The target is a Streptomyces histidine kinase, or possibly a single domain of it, and the binder was a nanobody. Nothing was assayed: all structures and all effects on binding are a model's predictions.

Target sequence: MLTVLVLASIARAPRLIAQAESVSEVHVLSHTHDSTLALARARILLPDVFVIDLSAVFAPDSATVVHQARQVRPPCTVVVHADDHVIGVIAPDAAVAPASTDVQGGLDDTLRRLNGARS

Starting nanobody: QVQLVETGGGLVQAGGSLRLSCAASGNISRIFMMGWYRQAPGKQRELVAAIASNGWTTYADSVQGRFTISRDNAKNAVYLQMNSLTPEDTAVYFCNALFYTEDSPFVLKAYWGQGTQVTVSS

Here is the predicted structure of the unmutated complex.
Amino acid sequence: MLTVLVLASIARAPRLIAQAESVSEVHVLSHTHDSTLALARARILLPDVFVIDLSAVFAPDSATVVHQARQVRPPCTVVVHADDHVIGVIAPDAAVAPASTDVQGGLDDTLRRLNGARS
Amino acid sequence: QVQLVETGGGLVQAGGSLRLSCAASGNISRIFMMGWYRQAPGKQRELVAAIASNGWTTYADSVQGRFTISRDNAKNAVYLQMNSLTPEDTAVYFCNALFYTEDSPFVLKAYWGQGTQVTVSS
């Protein structure tokens, strides 16, 4: 079971959660629109994937939230999402966030790939 | 304990209609979202439609304009009206409910129905 924490605006969270729950062996443990609460919950719930939707965080604050999410231990995969696209996937062992531009595909496709890569 | 009761599946000819029903019962504190997902043989499970407690709805592109999800909050029930059915809609349809309990007020719990077969013949 791949577990997911979602940071997204109230308006966007239902769509993202429905997309994630469609993926076999994936479950959303929690969601919030507050980045401080999301980081605290990441430390408590220890999700495999932390999805950060930019509807809940405006740049440049999004870079700060992503940086803080990567400091959670044990580290999780961070998925950055905007406008129905995944725009970045940051593995827990990455030294720095990769330079990522527009990455085609929805959250469901990304979670399928992440769950399929687990062996 | 939570139970999901699904009804309304079956066999229908192309162009026909079916209405699926799903009711959640048991120790439920607050429902966040209910929805319908489907899986055809050899295919991945996909979202069909979902409705959140705030009234927000979403549909898969393949069913937009043909299917309608609705909710009865008093019964903790969700309904899927499926019109203009085609053989491509043939699948097992699963109801899903996401909810919070008193014991875990920020952790979502998920329950899945057993699934109901929908078969659309040409």

The site spanned a target helix running through Pro14, Arg15, Ile17, Ala18, Glu21 and Ser22, a neighbouring stretch of strand from His27 to His31, and the helical residues Arg41, Leu45 and Arg112. Numbering is sequential along each chain, not an antibody scheme. Each mutant was built on and compared with the reference, the best design up to that point.

## Trp56Tyr and Val107Ser

The binder's Trp56, in CDR2, lay against the target's Pro14 and Arg15, while Val107, in CDR3, grazed Leu29 and Leu45. By the model's reckoning, the mutant was a far weaker binder than the starting design. It could not be placed reliably on the target. Both swaps reduced nonpolar surface, but their effects could not be separated.

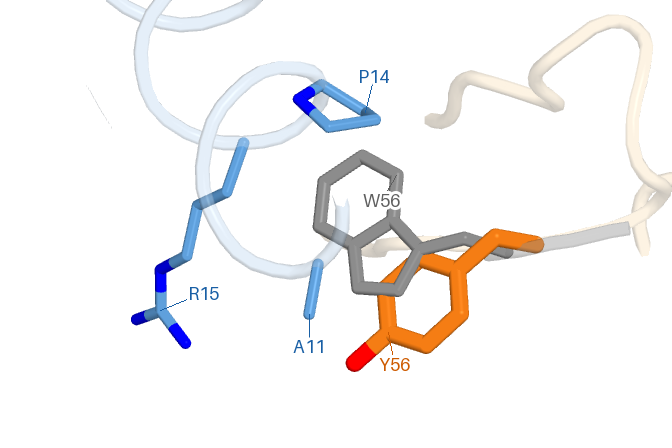
Trp56Tyr overlaid on the reference pose near Ala11, Pro14 and Arg15, with the old side chain gray, the new one orange and target residues blue. The close-ups each come from a single predicted structure, whose polar contacts are dashed; the text goes by what most predictions agree on, which may be fewer bonds.

## Ala50Phe and Phe106Ser

Ala50, in CDR2, brushed the target's Ala18. Phe106, in CDR3, rested on Arg41 and Leu45 and hydrogen-bonded to Ser30 through its backbone. With these swaps, the binder was predicted to bind much less readily. No dependable pose emerged. Serine probably left Leu45 uncovered, and a ring at 50 may have crowded the helix.

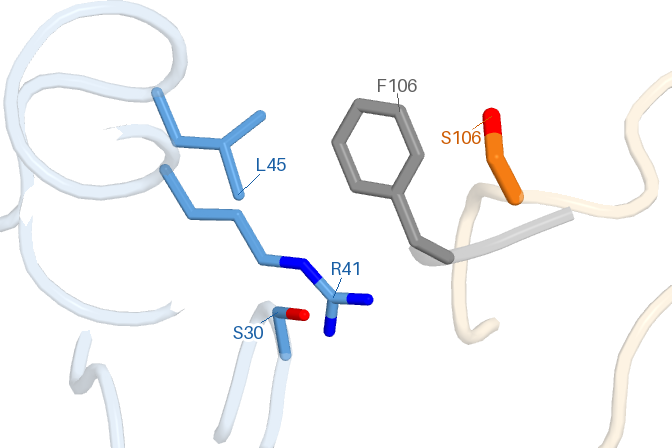
Phe106Ser overlaid on the reference pose, with target Ser30, Arg41 and Leu45.

## Phe32Tyr and Asn54Met

Phe32, in CDR1, contacted the target's Pro14, Ile17 and His31; Asn54, in CDR2, only skimmed Ile10. The modelled complex was likely tighter, and this mutant became the reference. Tyr32 kept Ile17 and His31 but not Pro14, and Met54 made no lasting contact. A ring with a polar tip may suit the histidine's surroundings, though the contacts did not explain the gain.

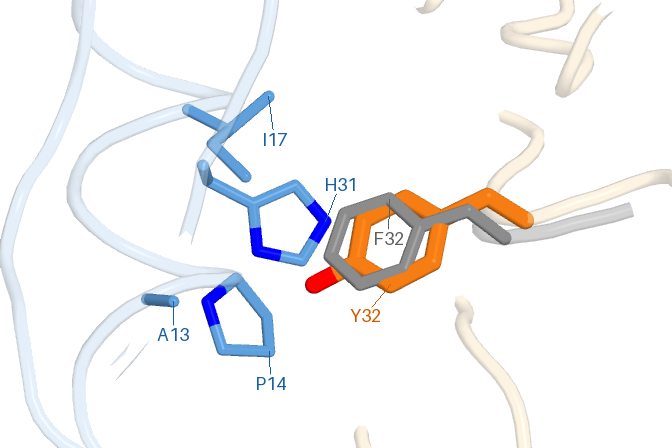
Phe32Tyr beside target Ala13, Pro14, Ile17 and His31.

## Trp56Ala and Leu98Asn

Trp56 now touched only the target's Pro14, and Leu98, in CDR3, sat against Glu21. The pair was predicted to enhance affinity and was carried into the new reference. Ala56 had no stable contact, so the large ring appeared dispensable. Asn98 still met Glu21, and a small amide plausibly suits a carboxylate better than leucine does, although neither swap was tried alone.

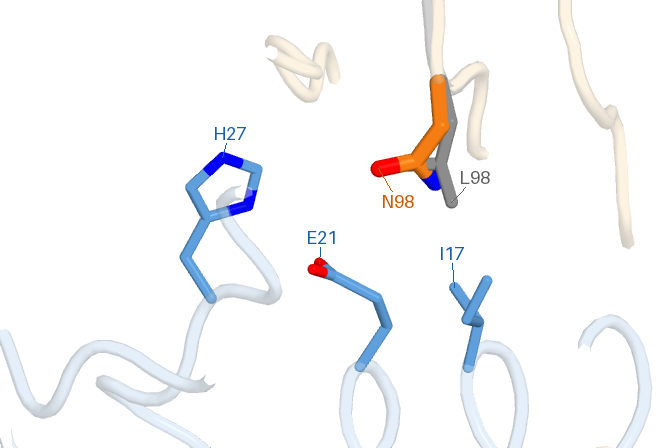
Leu98Asn with target Ile17, Glu21 and His27.

## Met33Ile and Asn98Leu

Met33, in CDR1, covered the target's Pro14, Ile17 and Ala18, while Asn98 adjoined Glu21. With both replaced, the binder plausibly bound far worse in the model. The pose moved: Ile33 met the target's Leu54 and Ile87, Leu98 met Ala63, and Val107 lost its contact with Leu45. Leu98 had been compatible with the original pose, so branched isoleucine fitting the helix poorly was the likelier cause.

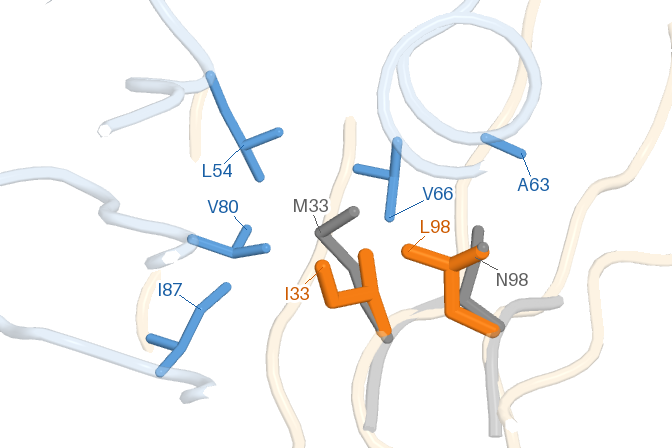
Met33Ile and Asn98Leu, with the old binder laid onto the new pose near target Leu54, Ala63 and Ile87.

## Phe106Tyr and Val107Phe

Phe106 lay on the target's Arg41 and Leus45-side surface and bonded to Ser30, while Val107 also leaned on Leu45. Predicted affinity fell sharply. The model found no trustworthy arrangement, perhaps because the two enlarged side chains could not both fit beside that leucine.

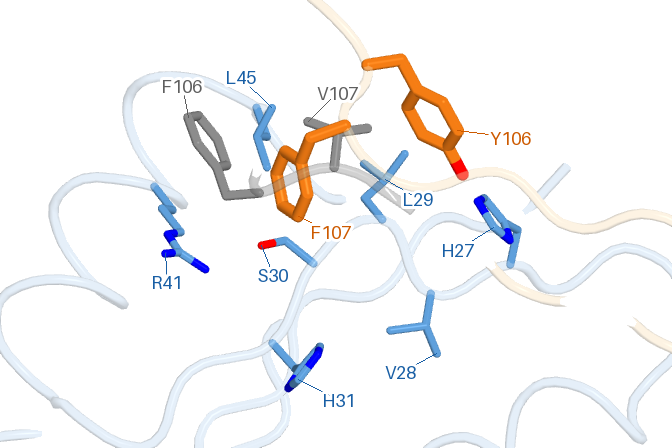
Phe106Tyr and Val107Phe overlaid on the reference pose, with target His27 to His31, Arg41 and Leu45.

## Met33Tyr and Thr58Glu

Met33 spanned the target's Pro14, Ile17 and Ala18, and Thr58, in CDR2, touched Arg15. The model judged this a much weaker binder and could not settle on a pose. Glutamate might have paired with Arg15, but any such benefit may have been outweighed by a rigid ring where flexible methionine had fitted.

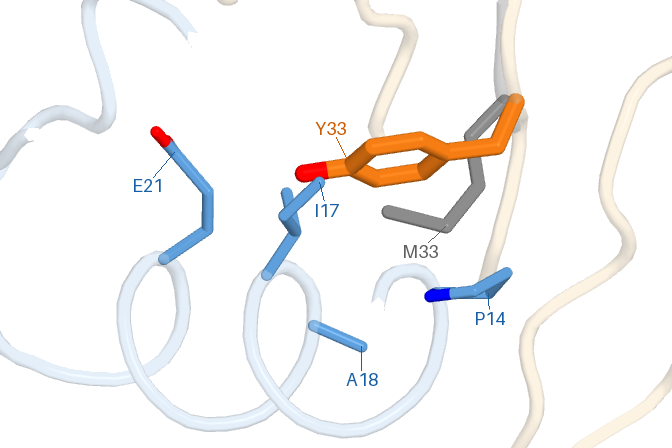
Met33Tyr overlaid on the reference pose, with target Pro14, Ile17, Ala18 and Glu21.

## Tyr32Asn and Ala110Leu

Tyr32 rested on the target's Ile17 and His31; Ala110, in CDR3, grazed Glu21 and His27. The mutant was expected to bind far less readily. Asn32 hardly reached its partners, while Leu110 pressed on Glu21. The binder's Asn96 and Asn98 gained hydrogen bonds to Glu21, and Tyr100 gained one to the His31 backbone. However, packing was lost between Met33 and Ala18, Asn98 and Glu21, and Val107 and Leu45. The new bonds apparently did not compensate.

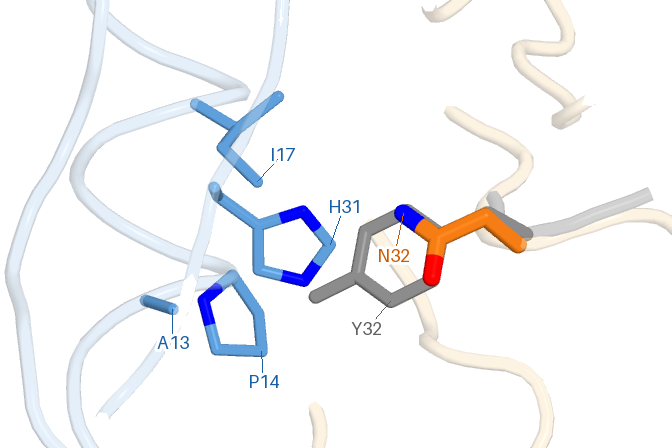
Tyr32Asn beside target Ala13, Pro14, Ile17 and His31.

## Tyr32Trp and Asn98Gln

Tyr32 contacted the target's Ile17 and His31, and Asn98 contacted Glu21. The predicted complex was likely much looser. Trp32 added Pro14 and Gln98 stayed on Glu21, but the binder's Tyr37 lost Glu21 and Val107 lost Leu45. The larger side chains may have disturbed the fit elsewhere.

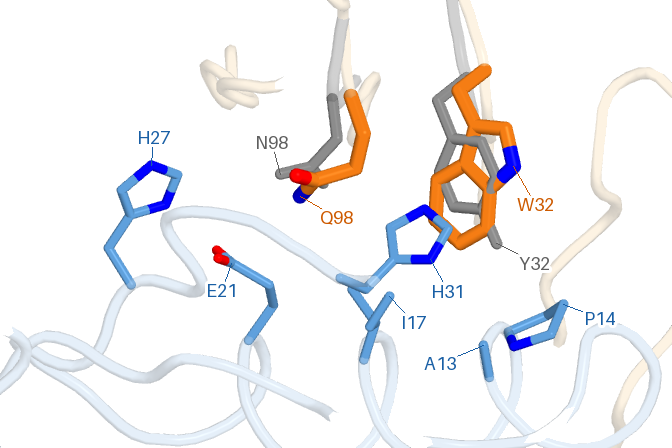
Tyr32Trp and Asn98Gln among target Pro14, Ile17, Glu21, His27 and His31.

## Phe106Glu and Leu108Gln

Phe106 covered the target's Arg41 and Leu45. Its backbone bonded to Ser30, and that of Leu108, also in CDR3, to His27 and Leu29. The swaps were computed to reduce affinity greatly, leaving no credible pose. Although backbone bonds need no particular side chain, nonpolar neighbours may have been needed to shield them from water.

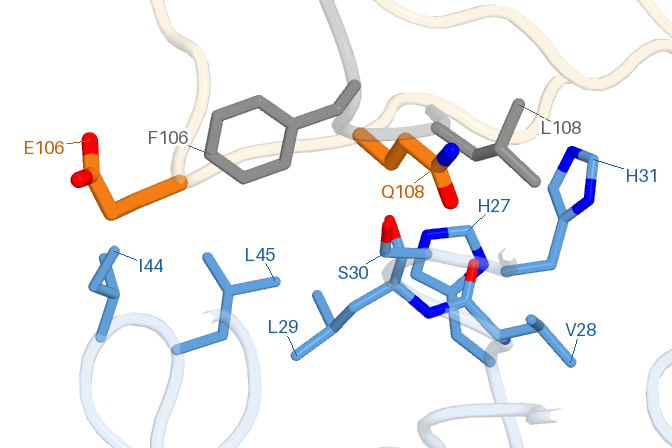
Phe106Glu and Leu108Gln overlaid on the reference pose, with target His27 to His31, Ile44 and Leu45.

## Phe106Tyr and Leu108Met

Phe106 and Leu108 held the target's strand through their backbones, with the ring on Arg41 and Leu45. In the model, this mutant plausibly bound worse, though not drastically. Tyr106 preserved the old contacts, and Met108 kept its backbone bonds while adding Ile17, Val28 and His31. These contacts did not explain the decline. Since Tyr106 allowed a pose here, Phe107 was the likelier problem in their earlier pairing.

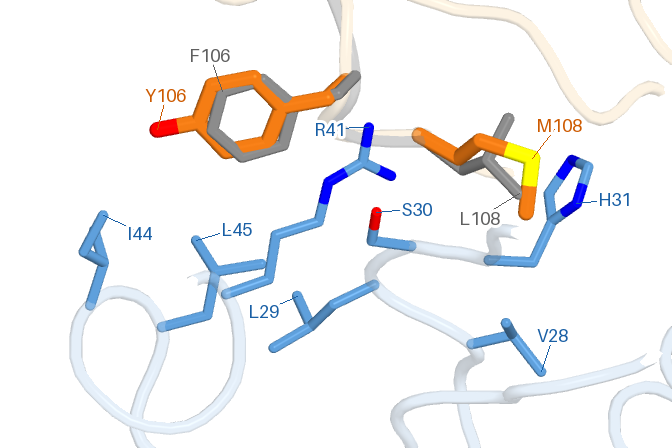
Phe106Tyr and Leu108Met with target Val28 to His31, Arg41 and Leu45.

## Tyr32Pro and Val107Lys

Tyr32 lay against the target's Ile17 and His31, and Val107 against Leu45. Computed affinity dropped steeply, and the binder's placement was uncertain. Proline could have distorted CDR1, while lysine brought a charge to a nonpolar contact.

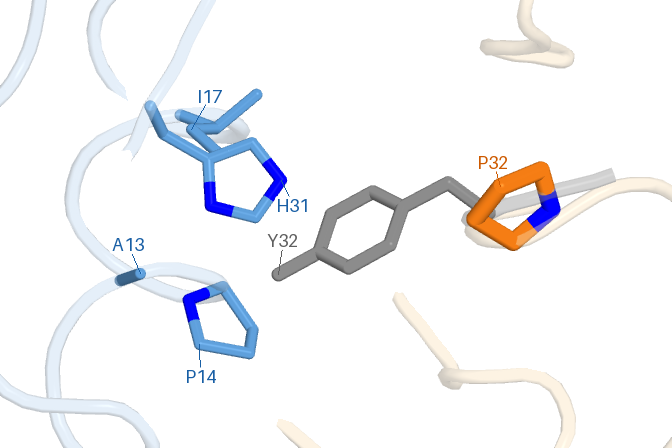
Tyr32Pro overlaid on the reference pose, with target Ala13, Pro14, Ile17 and His31.

## Leu108His and Ala110Ser

Leu108 made backbone bonds to the target's His27 and Leu29, while Ala110 skimmed Glu21 and His27. The model rated the mutant a far weaker binder and gave no reliable complex. As with glutamine, a polar side chain at 108 may have unsettled the strand pairing, though Ser110 could have contributed.

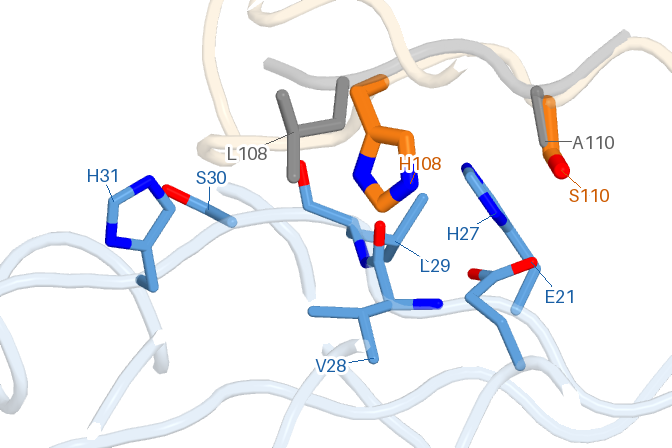
Leu108His and Ala110Ser overlaid on the reference pose, with target Glu21 and His27 to His31.

## Thr58Ser and Leu108Trp

Thr58 touched the target's Arg15, and Leu108 paired with the strand at His27 and Leu29. The binder was predicted to bind much less readily, without a convincing pose. Tryptophan may have been too bulky beside the strand, and serine offered Arg15 less surface.

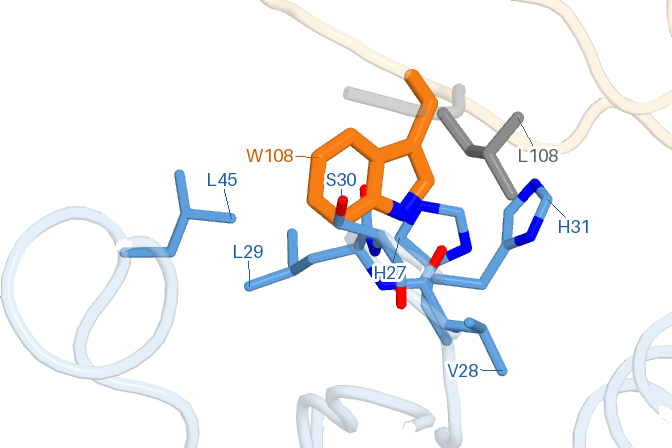
Leu108Trp overlaid on the reference pose, with target His27 to His31 and Leu45.

## Ala52Phe and Lys109Thr

Ala52, in CDR2, sat on the target's Pro14; Lys109, in CDR3, brushed His27. The modelled complex was likely far looser. Both new residues kept those contacts, but Met33 lost Pro14 and Ile17, and Thr58 lost Arg15. The phenyl ring probably wedged the binder away from the helix.

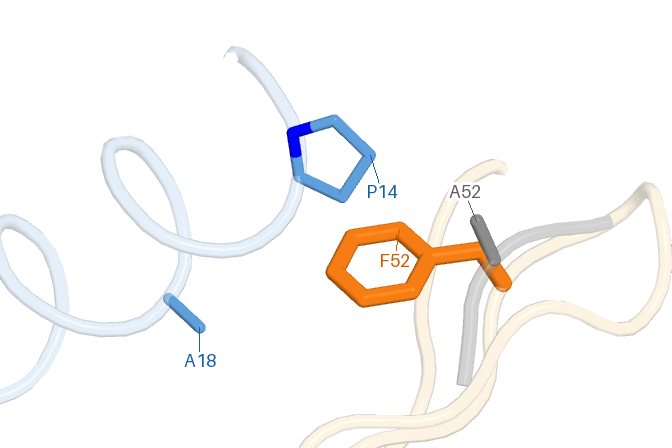
Ala52Phe beside target Pro14 and Ala18.

## Tyr32Phe and Met33Ile

Together, Tyr32 and Met33 covered the target's Pro14, Ile17, Ala18 and His31. The swaps were predicted to reduce affinity heavily, and no firm pose was found. Phe32 had supported a pose in the starting design, so suspicion again fell on Ile33.

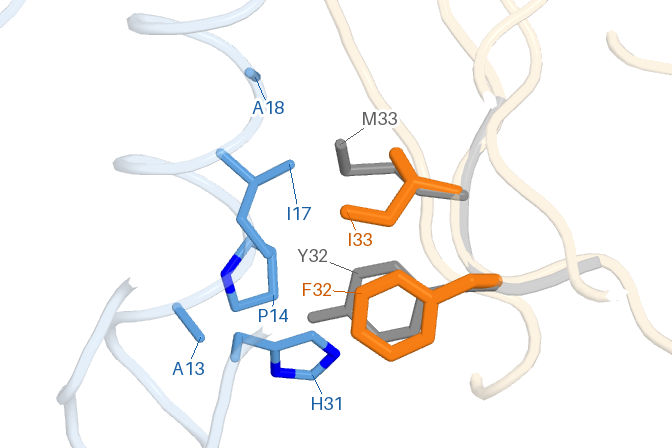
Tyr32Phe and Met33Ile overlaid on the reference pose, with target Pro14, Ile17, Ala18 and His31.

## What the predictions favored

The best design carried Phe32Tyr, Asn54Met, Trp56Ala and Leu98Asn. It was predicted to bind better than the start, with a confidently modelled interface.

Final nanobody: QVQLVETGGGLVQAGGSLRLSCAASGNISRIYMMGWYRQAPGKQRELVAAIASMGATTYADSVQGRFTISRDNAKNAVYLQMNSLTPEDTAVYFCNANFYTEDSPFVLKAYWGQGTQVTVSS

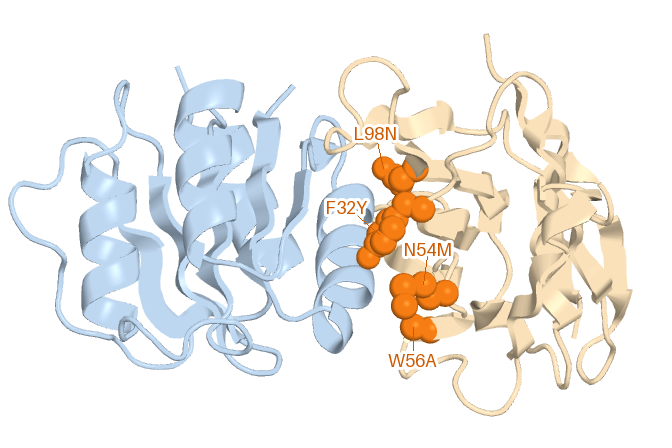
The final complex, with the target pale blue, the binder pale orange and side chains that differ from the start as orange spheres.

Because swaps came in pairs, preferences at single positions remain inferences. Against the target's helix, the predictions favored tyrosine at binder position 32, flexible methionine at 33, small alanines at 50 and 52, threonine at 58 and a short amide at 98 beside Glu21. Positions 54 and 56 needed no steady contact.

Along the target's strand, they favored backbone hydrogen bonds from binder residues 106 and 108, with phenylalanine at 106 on Arg41 and Leu45, valine at 107 and leucine at 108. Several supporting residues were never varied: Tyr100 bonded to the target's His31, while framework Tyr37 and Arg45 bonded to its backbone at Ala18, Glu21 and Ser22, with Gln44, Leu47 and Trp112 adding packing.

The predictions argued against branching or a ring at 33, extra bulk at 50, 52, 107 or 108, and polar or charged replacements for the nonpolar residues at 106 to 108. New local contacts did not pay when the existing packing on the target's helix or Leu45 was lost.